# Fitting a minibinder to the LRRCT domain of the acid labile subunit

The surface this binder covers is a largely hydrophobic helix face, bordered by loops that offer backbone hydrogen bonds and an acidic side chain. It belongs to the LRRCT domain of the human insulin-like growth factor-binding protein complex acid labile subunit.

Target sequence: NPWDCGCPLKALRDFALQNPSAVPRFVQAICEGDDCQPPAYTYNNITCASPPEVVGLDLRDLSEAHFAPC

Starting minibinder, 91 residues: SNKDAFRQMIQEFRDYMNREIAEIRRLRDAGRMDEFFAKARRLRRELRKLVRGLQDLDVSEEFFGLLDELIQAVKDAVDRAEDLLEEKGGN

This is the structural model for those sequences.
């Protein structure tokens, strides 16, 4: 999902940084049945698609300065 | 507690949305219609993207209910933005 990393996401960013286990960066795939094998991990990325200055960065990696105008 | 921190995050989002919507209404009340439409449409677009992102976001199980609350708060904000755009004079 393309995330728009503007002011509406400031509170989520702050919460995720202060509570990293609540919003983990990766999660283990659900294992089904008795033949459960160690599954691949899936990434729980919050990758910014906008604005241009932060494209490709994870929300949790954005600086405080990015959110200062909020 | 971590749940209290999540609830505080939801309230900070609501407070930001209340301020943003109040500014948009002020523009309309002042007759600054081009700015009103630009901000209201951008807000609606940004919030719709936020709903989609939050629906795919994984949180630990203890926060499932609170994430649902946040998603609903964002959906309510989308509805408020849509209502602004549908009022007389808005398209």

At the start, the binder's first helix lies against the target's Cys7, Pro8, Ala11, Leu12 and Phe15, and its second meets the target's Trp3, Asp4 and Leu9. The following loop reaches toward the target's Ala22, Val23, Asn44 and Ile46, and the third helix touches the target's Phe15 and Ala22.

Each variant carries mutations in the binder, made on the running best and compared with it. All structures and outcomes here come from computer prediction, and none has been measured at the bench.

## 1. Position 60

What happens with lysine in place of Ser60, in the binder's loop? The mutation is predicted to be tolerated, and the starting design remains the running best. Lysine keeps serine's backbone hydrogen bond with the target's Ala22, which needs no particular side chain, and adds packing against the target's Ser21 and Ala22. Contacts lost elsewhere, including that of binder Phe63 with target Phe15, may offset the addition.

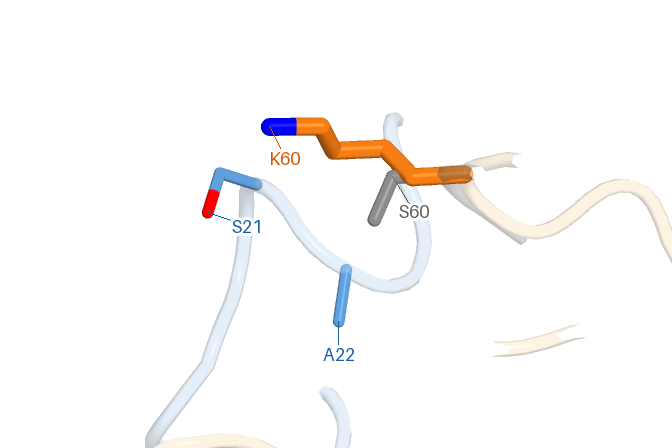
Lysine in place of Ser60, with the old side chain gray, the new one orange and the target's Ser21 and Ala22 blue. The close-ups each come from a single predicted structure, whose polar contacts are dashed; the text follows the consensus of the predictions, so the two can differ.

## 2. Positions 52, 53 and 63

How does the binder fare with leucine in place of Arg52 and methionine in place of Gly53, both in the second helix, plus methionine in place of Phe63 in the third? It scores below the running best. Met53 rests on the target's Pro2 and Trp3, where glycine made little contact, but Met63 loses phenylalanine's contact with the target's Phe15, and Leu52 has no lasting partner. Either methionine could be costly, though this variant cannot separate the mutations.

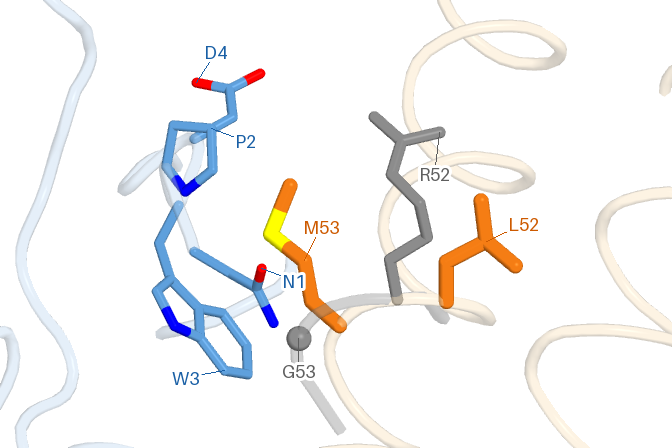
Methionine in place of Gly53 and leucine in place of Arg52, with the target's Asn1, Pro2, Trp3 and Asp4.

## 3. Position 52

And leucine in place of Arg52 alone? This is predicted to be slightly advantageous, and it is carried forward. Arginine only brushes the target's Asn1, whereas Leu52 hydrogen-bonds to it through the backbone. Leucine's side chain cannot form such a bond, so a small settling of the helix may be responsible. The result also points to one or both methionines as the trouble in variant 2.

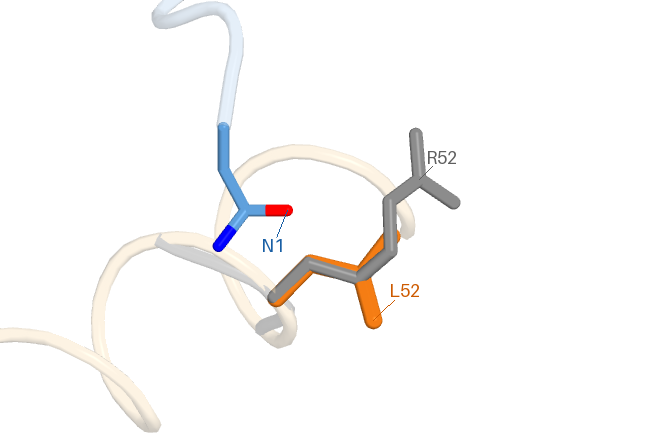
Leucine in place of Arg52, beside the target's Asn1.

## 4. Positions 49 and 60

What about serine in place of Lys49, in the second helix, with alanine in place of Ser60? The pair is expected to enhance affinity, and both join Leu52 in the running best.

The long lysine hardly engages the target's Pro2 and Asp4, while serine hydrogen-bonds to the backbone of both. Ala60 keeps the backbone bond with the target's Ala22 and now packs against it too. Binder Glu46 and Leu47 also come to rest on the target's Pro8, suggesting that a short side chain at 49 lets the helix sit closer. How the two mutations share the credit is unknown.

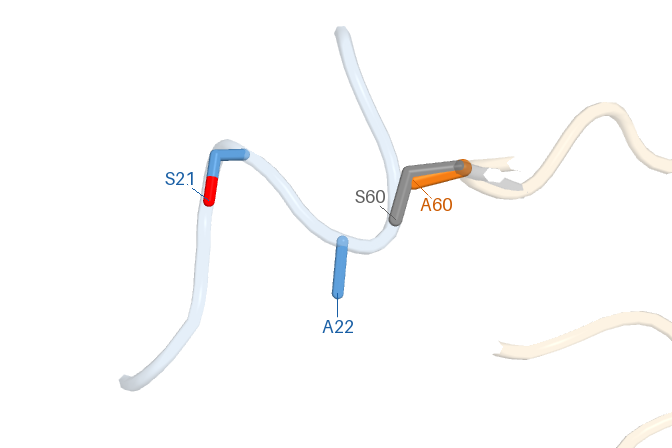
Alanine in place of Ser60, next to the target's Ser21 and Ala22.

## 5. Positions 46, 53 and 60

What follows from glutamine in place of Glu46 and phenylalanine in place of Gly53, along the second helix, with leucine in place of Ala60? The combination is predicted to be severely damaging. The binder can no longer be placed reliably, so its new contacts cannot be read. Glutamine removes a negative charge near the target's Asp4, which in principle eases repulsion. Added bulk at 53 or 60 may outweigh that, but none of the three is isolated.

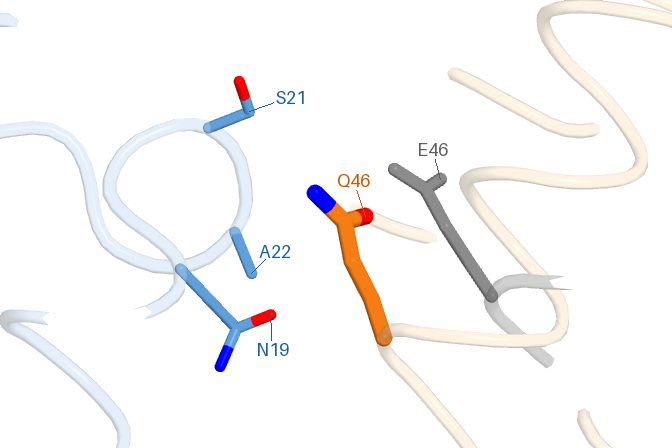
Glutamine in place of Glu46, with the old binder laid onto the new pose and the target's Asn19, Ser21 and Ala22 drawn.

## 6. Positions 13 and 58

Where does a variant land with methionine in place of Phe13, in the first helix, and tyrosine in place of Asp58, in the loop? It scores about level with the running best, which stays. Met13 leans on the target's Ala11 and Leu12, where phenylalanine was only loosely engaged. Tyr58 retains the contacts with the target's Asn44 and spreads onto its Pro24 and Val27. Meanwhile binder Ser49 loses its hydrogen bonds and Leu47 leaves the target's Pro8, so gains and losses may cancel.

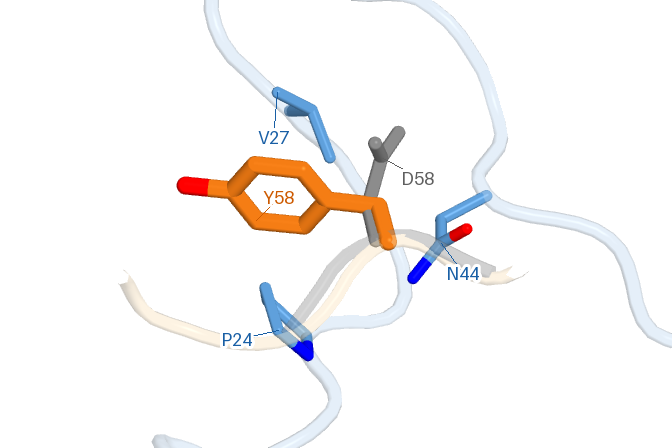
Tyrosine in place of Asp58, with the target's Pro24, Val27 and Asn44.

## 7. Position 16

What does tryptophan in place of Tyr16 do in the first helix? It is expected to reduce affinity, and tyrosine stays. Either ring lies against the target's Cys7 and Pro8, but with tryptophan, binder Leu47 parts from that proline and binder Ser49 gives up its hydrogen bonds. The larger ring plausibly nudges the second helix away, without the extra packing seen in variant 6.

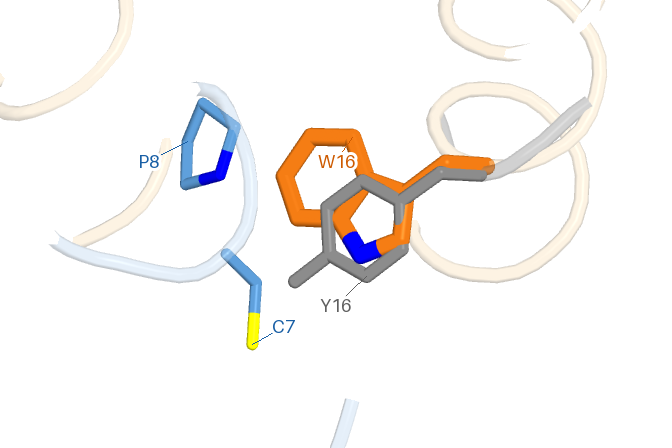
Tryptophan in place of Tyr16, beside the target's Cys7 and Pro8.

## 8. Positions 16 and 58

And phenylalanine in place of Tyr16, paired with proline in place of Asp58? Together they are predicted to be tolerated, leaving the running best unchanged. Phenylalanine covers the target's Cys7 and Pro8 as tyrosine does, so the hydroxyl seems dispensable. Proline preserves the packing and backbone bond with the target's Asn44 and also reaches its Val27, which suggests that this loop position needs no charge.

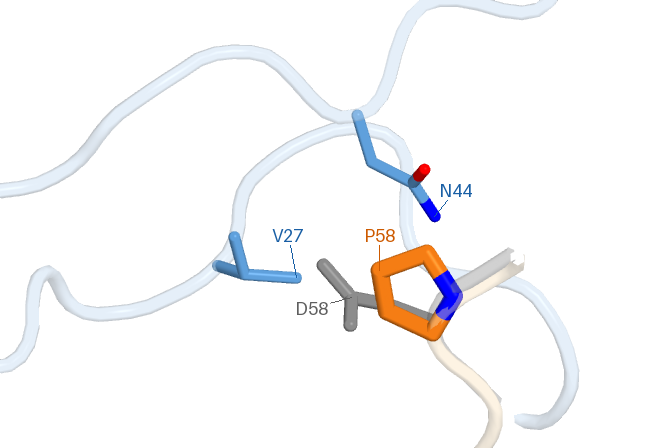
Proline in place of Asp58, with the target's Val27 and Asn44.

## 9. Positions 45, 54 and 58

What comes of alanine in place of Arg45 and valine in place of Leu54, in the second helix, with serine in place of Asp58? This variant scores far below the running best, and no trustworthy arrangement of the complex emerges. Alanine cannot make arginine's salt bridge to the target's Asp4, a likely cost. Valine, which suits helices less well than leucine, may also matter near the target's Trp3 and Leu12, and the serine cannot be ruled out.

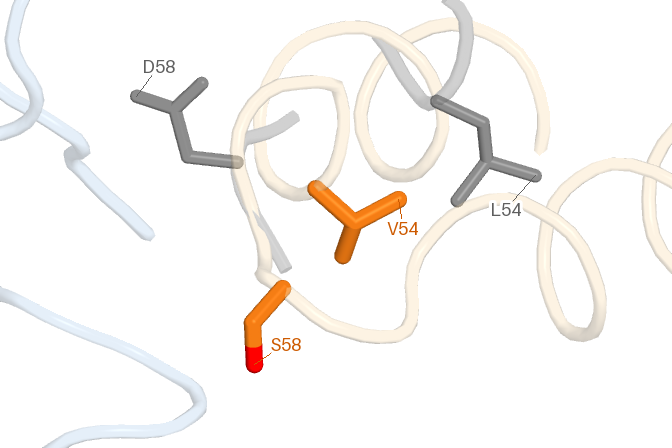
Serine in place of Asp58 and valine in place of Leu54, with the old binder laid onto the new pose and no target residue near enough to draw.

## 10. Positions 60 and 63

How do tyrosine in place of Ala60 and tyrosine in place of Phe63 compare with the running best? Predicted affinity is about the same, and neither is kept. Tyr60 trades the backbone bond with the target's Ala22 for packing on its Ser21 and Pro24, while Tyr63 meets that alanine as phenylalanine does. Binder Asn2 gains a hydrogen bond to target Ser21, and binder Leu57 slips off target Leu12. The exchange appears roughly even.

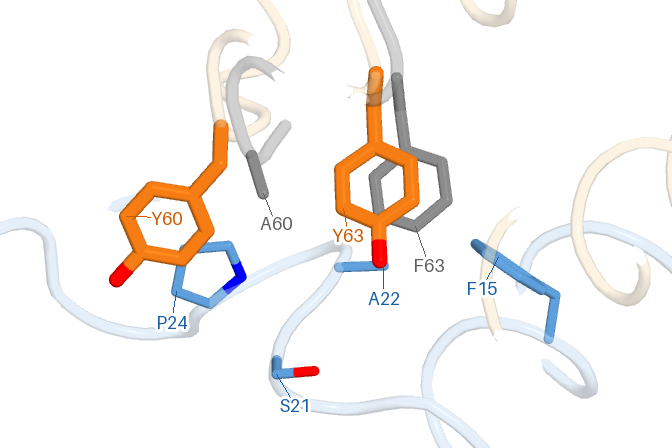
Tyrosines in place of Ala60 and Phe63, with the target's Phe15, Ser21, Ala22 and Pro24.

## 11. Positions 16, 45 and 60

What would you expect from methionine in place of Tyr16, histidine in place of Arg45 and isoleucine in place of Ala60? Predicted affinity falls sharply, and the binder's position becomes uncertain. Histidine, shorter than arginine and mostly neutral, is a poor salt-bridge partner for the target's Asp4. That echoes variant 9, although the side chains facing the target's Pro8 and Ala22 change too and may share the blame.

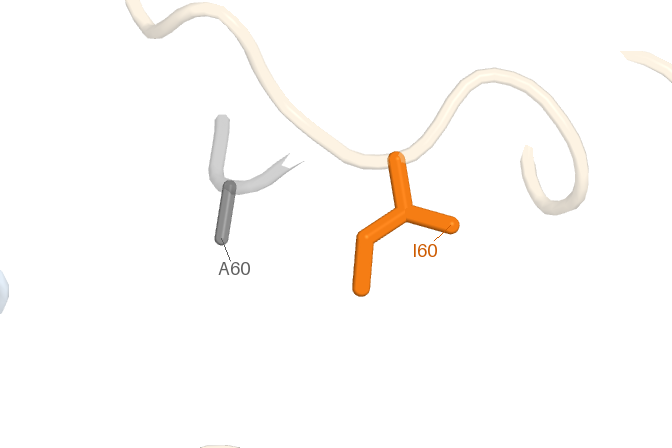
Isoleucine in place of Ala60, with the old binder overlaid on the new pose and no target residue within drawing range.

## 12. Positions 9 and 45

What is the effect of arginine in place of Met9, in the first helix, with tyrosine in place of Arg45? The pair is predicted to be highly damaging. Methionine fits the hydrophobic patch formed by the target's Ala11, Leu12 and Phe15. Arginine brings a charge there and loses the leucine contact, reaching instead to the target's Asp14 and Gln18. Tyr45 only grazes the target's Asp4, though binder Arg42 takes over the salt bridge. Poorer hydrophobic packing is therefore a plausible cause, with either mutation contributing.

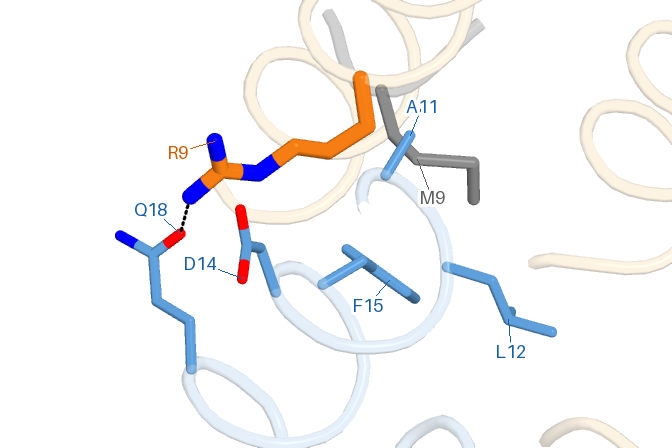
Arginine in place of Met9, among the target's Ala11, Leu12, Asp14, Phe15 and Gln18.

## 13. Positions 60 and 63

How about isoleucine in place of Ala60 with tryptophan in place of Phe63? The variant scores far below the running best, and the contacts do not explain why. Ile60 keeps alanine's interactions with the target's Ala22, and Trp63 touches both that residue and the target's Phe15. Strain from a branched residue beside a large ring is one guess.

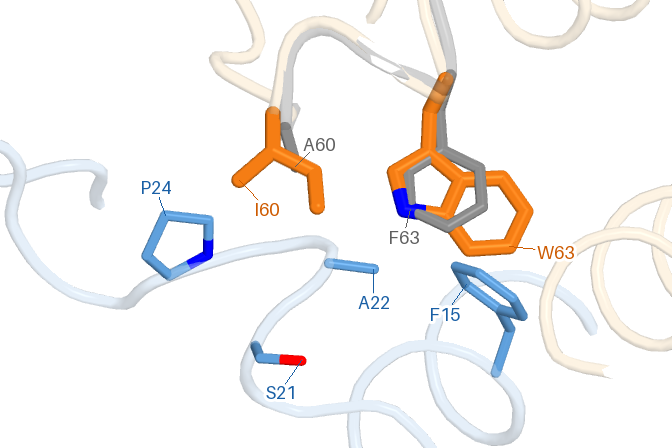
Isoleucine in place of Ala60 and tryptophan in place of Phe63, with the target's Phe15, Ser21, Ala22 and Pro24.

## 14. Positions 2, 47 and 57

What results from serine in place of Asn2 in the first helix, phenylalanine in place of Leu47 in the second, and isoleucine in place of Leu57 in the loop? They are expected to reduce affinity. Yet Ser2 gains a hydrogen bond to the target's Asn19, Phe47 stays on its Pro8, and Ile57 adds the target's Trp3 to leucine's partners, Leu12, Val23 and Ile46. These contacts offer no clear reason for the decline.

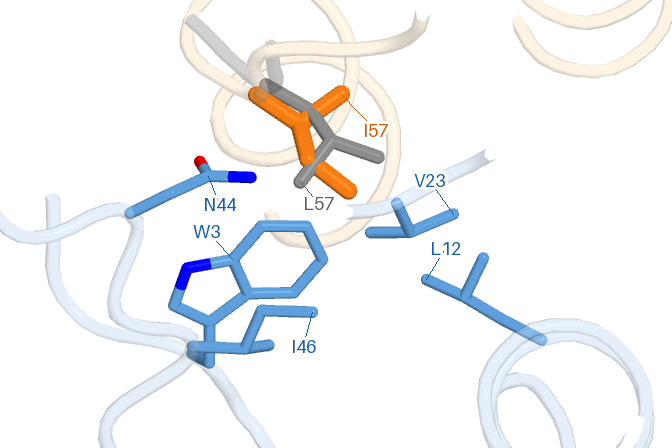
Isoleucine in place of Leu57, with the target's Trp3, Leu12, Val23, Asn44 and Ile46.

## 15. Position 6

How does the first helix take tryptophan in place of Phe6? This single mutation is predicted to be severely damaging. Phenylalanine sits against the target's Phe15, whereas with tryptophan the binder has no dependable placement. Both side chains are aromatic, so size or shape is the likely problem: the site seems to have little spare room.

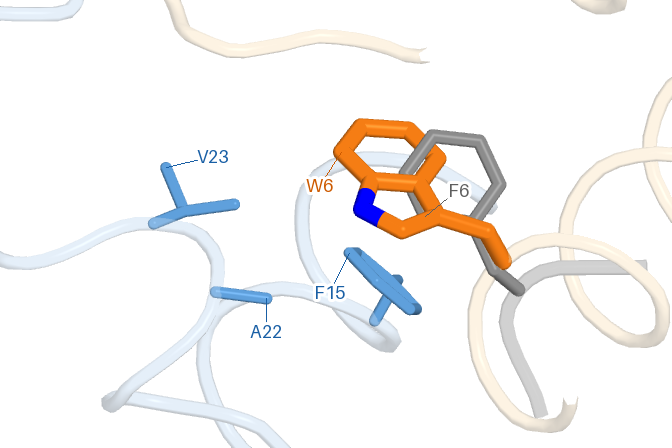
Tryptophan in place of Phe6, with the target's Phe15, Ala22 and Val23.

## 16. Positions 2 and 53

What of glutamine in place of Asn2 and threonine in place of Gly53? The pair is predicted to be tolerated but is not carried forward. Both positions start with only glancing contact. Gln2 now hydrogen-bonds to the target's Ser21, and Thr53 nestles against its Asn1, Pro2 and Trp3. However, binder Glu46 and Leu47 leave the target's Pro8, and binder Ser49 loses its bond to target Pro2. One end of the second helix seems to gain at the expense of its middle.

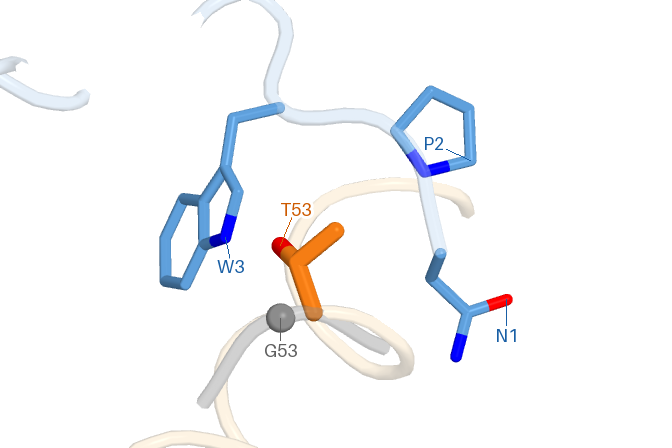
Threonine in place of Gly53, beside the target's Asn1, Pro2 and Trp3.

## 17. Positions 6, 9 and 49

Where do leucine in place of Phe6, phenylalanine in place of Met9 and tryptophan in place of Ser49 leave the design? It scores far below the running best, and it docks differently. Leu6 and Phe9 leave the target's Phe15 for the area around its Trp3. Trp49 lands on the target's Phe15 and Gln18, away from serine's backbone partners. Together the new shapes apparently no longer fit the original arrangement.

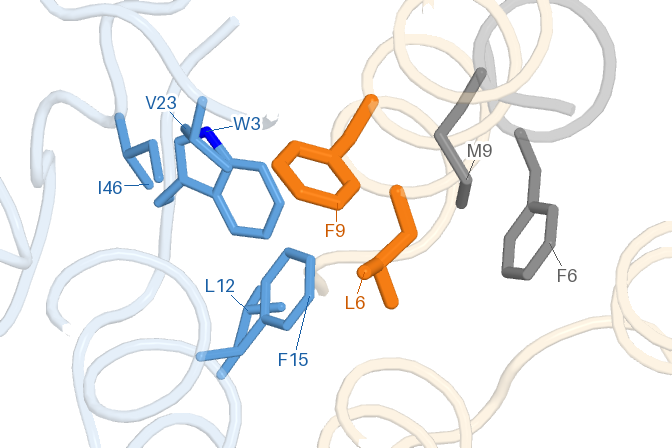
Phenylalanine in place of Met9 and leucine in place of Phe6, with the old binder laid onto the new pose near the target's Trp3, Leu12, Phe15, Val23 and Ile46.

## 18. Positions 12, 16 and 58

What happens with serine in place of Glu12 and asparagine in place of Tyr16, in the first helix, plus leucine in place of Asp58? The set is expected to enhance affinity and becomes the running best.

Ser12, like the glutamate before it, only skims the target's Ala11. Asn16 gives up tyrosine's packing on the target's Cys7 and Pro8, but binder Phe13 now settles on that proline, perhaps because a smaller neighbor leaves room. Leu58 keeps the backbone bond and packing with the target's Asn44. Shedding two negative charges may also help against a target that is acidic overall, though no mutation can be credited alone.

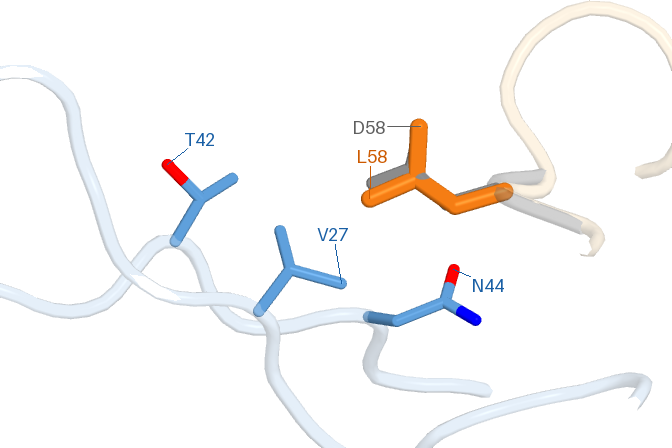
Leucine in place of Asp58, with the target's Val27, Thr42 and Asn44.

## The overall best design

Variant 18 is the overall best and scores far above the start. It differs from that design by Ser12, Asn16, Ser49, Leu52, Leu58 and Ala60, and its interface is predicted with confidence.

Final sequence: SNKDAFRQMIQSFRDNMNREIAEIRRLRDAGRMDEFFAKARRLRRELRSLVLGLQDLLVAEEFFGLLDELIQAVKDAVDRAEDLLEEKGGN

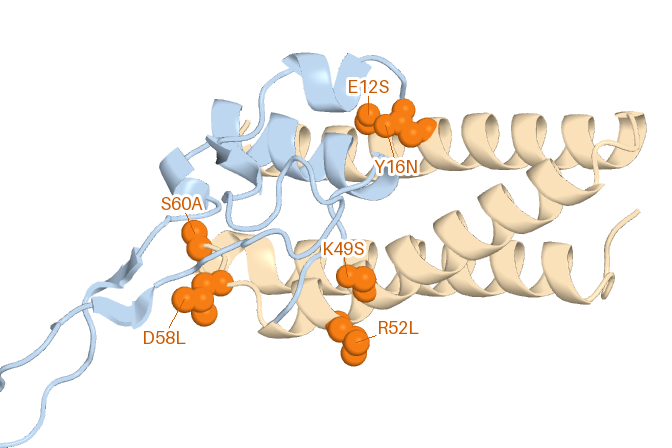
The whole final complex, with the target pale blue, the binder pale orange and the side chains that differ from the start as orange spheres.

## What does this target want from a binder?

The predictions favor closely fitted hydrophobic side chains over the target's helix. Binder Ala5, Phe6 and Met9 cover the target's Phe15, while binder Phe13, Met17, Leu47 and Leu50 surround its Pro8. Binder Leu57 spans the target's Leu12, Val23 and Ile46.

Around that core, they favor arginine at binder position 45, opposite the target's Asp4, and a small hydrogen-bonding residue at 49. The binder's loop holds the target's Asn44 and Ala22 through its backbone at 58 and 60. Position 58 accepts varied side chains, with leucine in the best design, and alanine at 60 with phenylalanine at 63 suits the target's Ala22.

The predictions argue directly against tryptophan at binder positions 6 and 16. With less certainty, because these mutations come in combinations, they discourage replacing Arg45, placing a charge at 9, adding a large side chain at 53 and using isoleucine at 60. Extra contacts alone are a poor guide on this surface, where added bulk often coincides with lost packing elsewhere.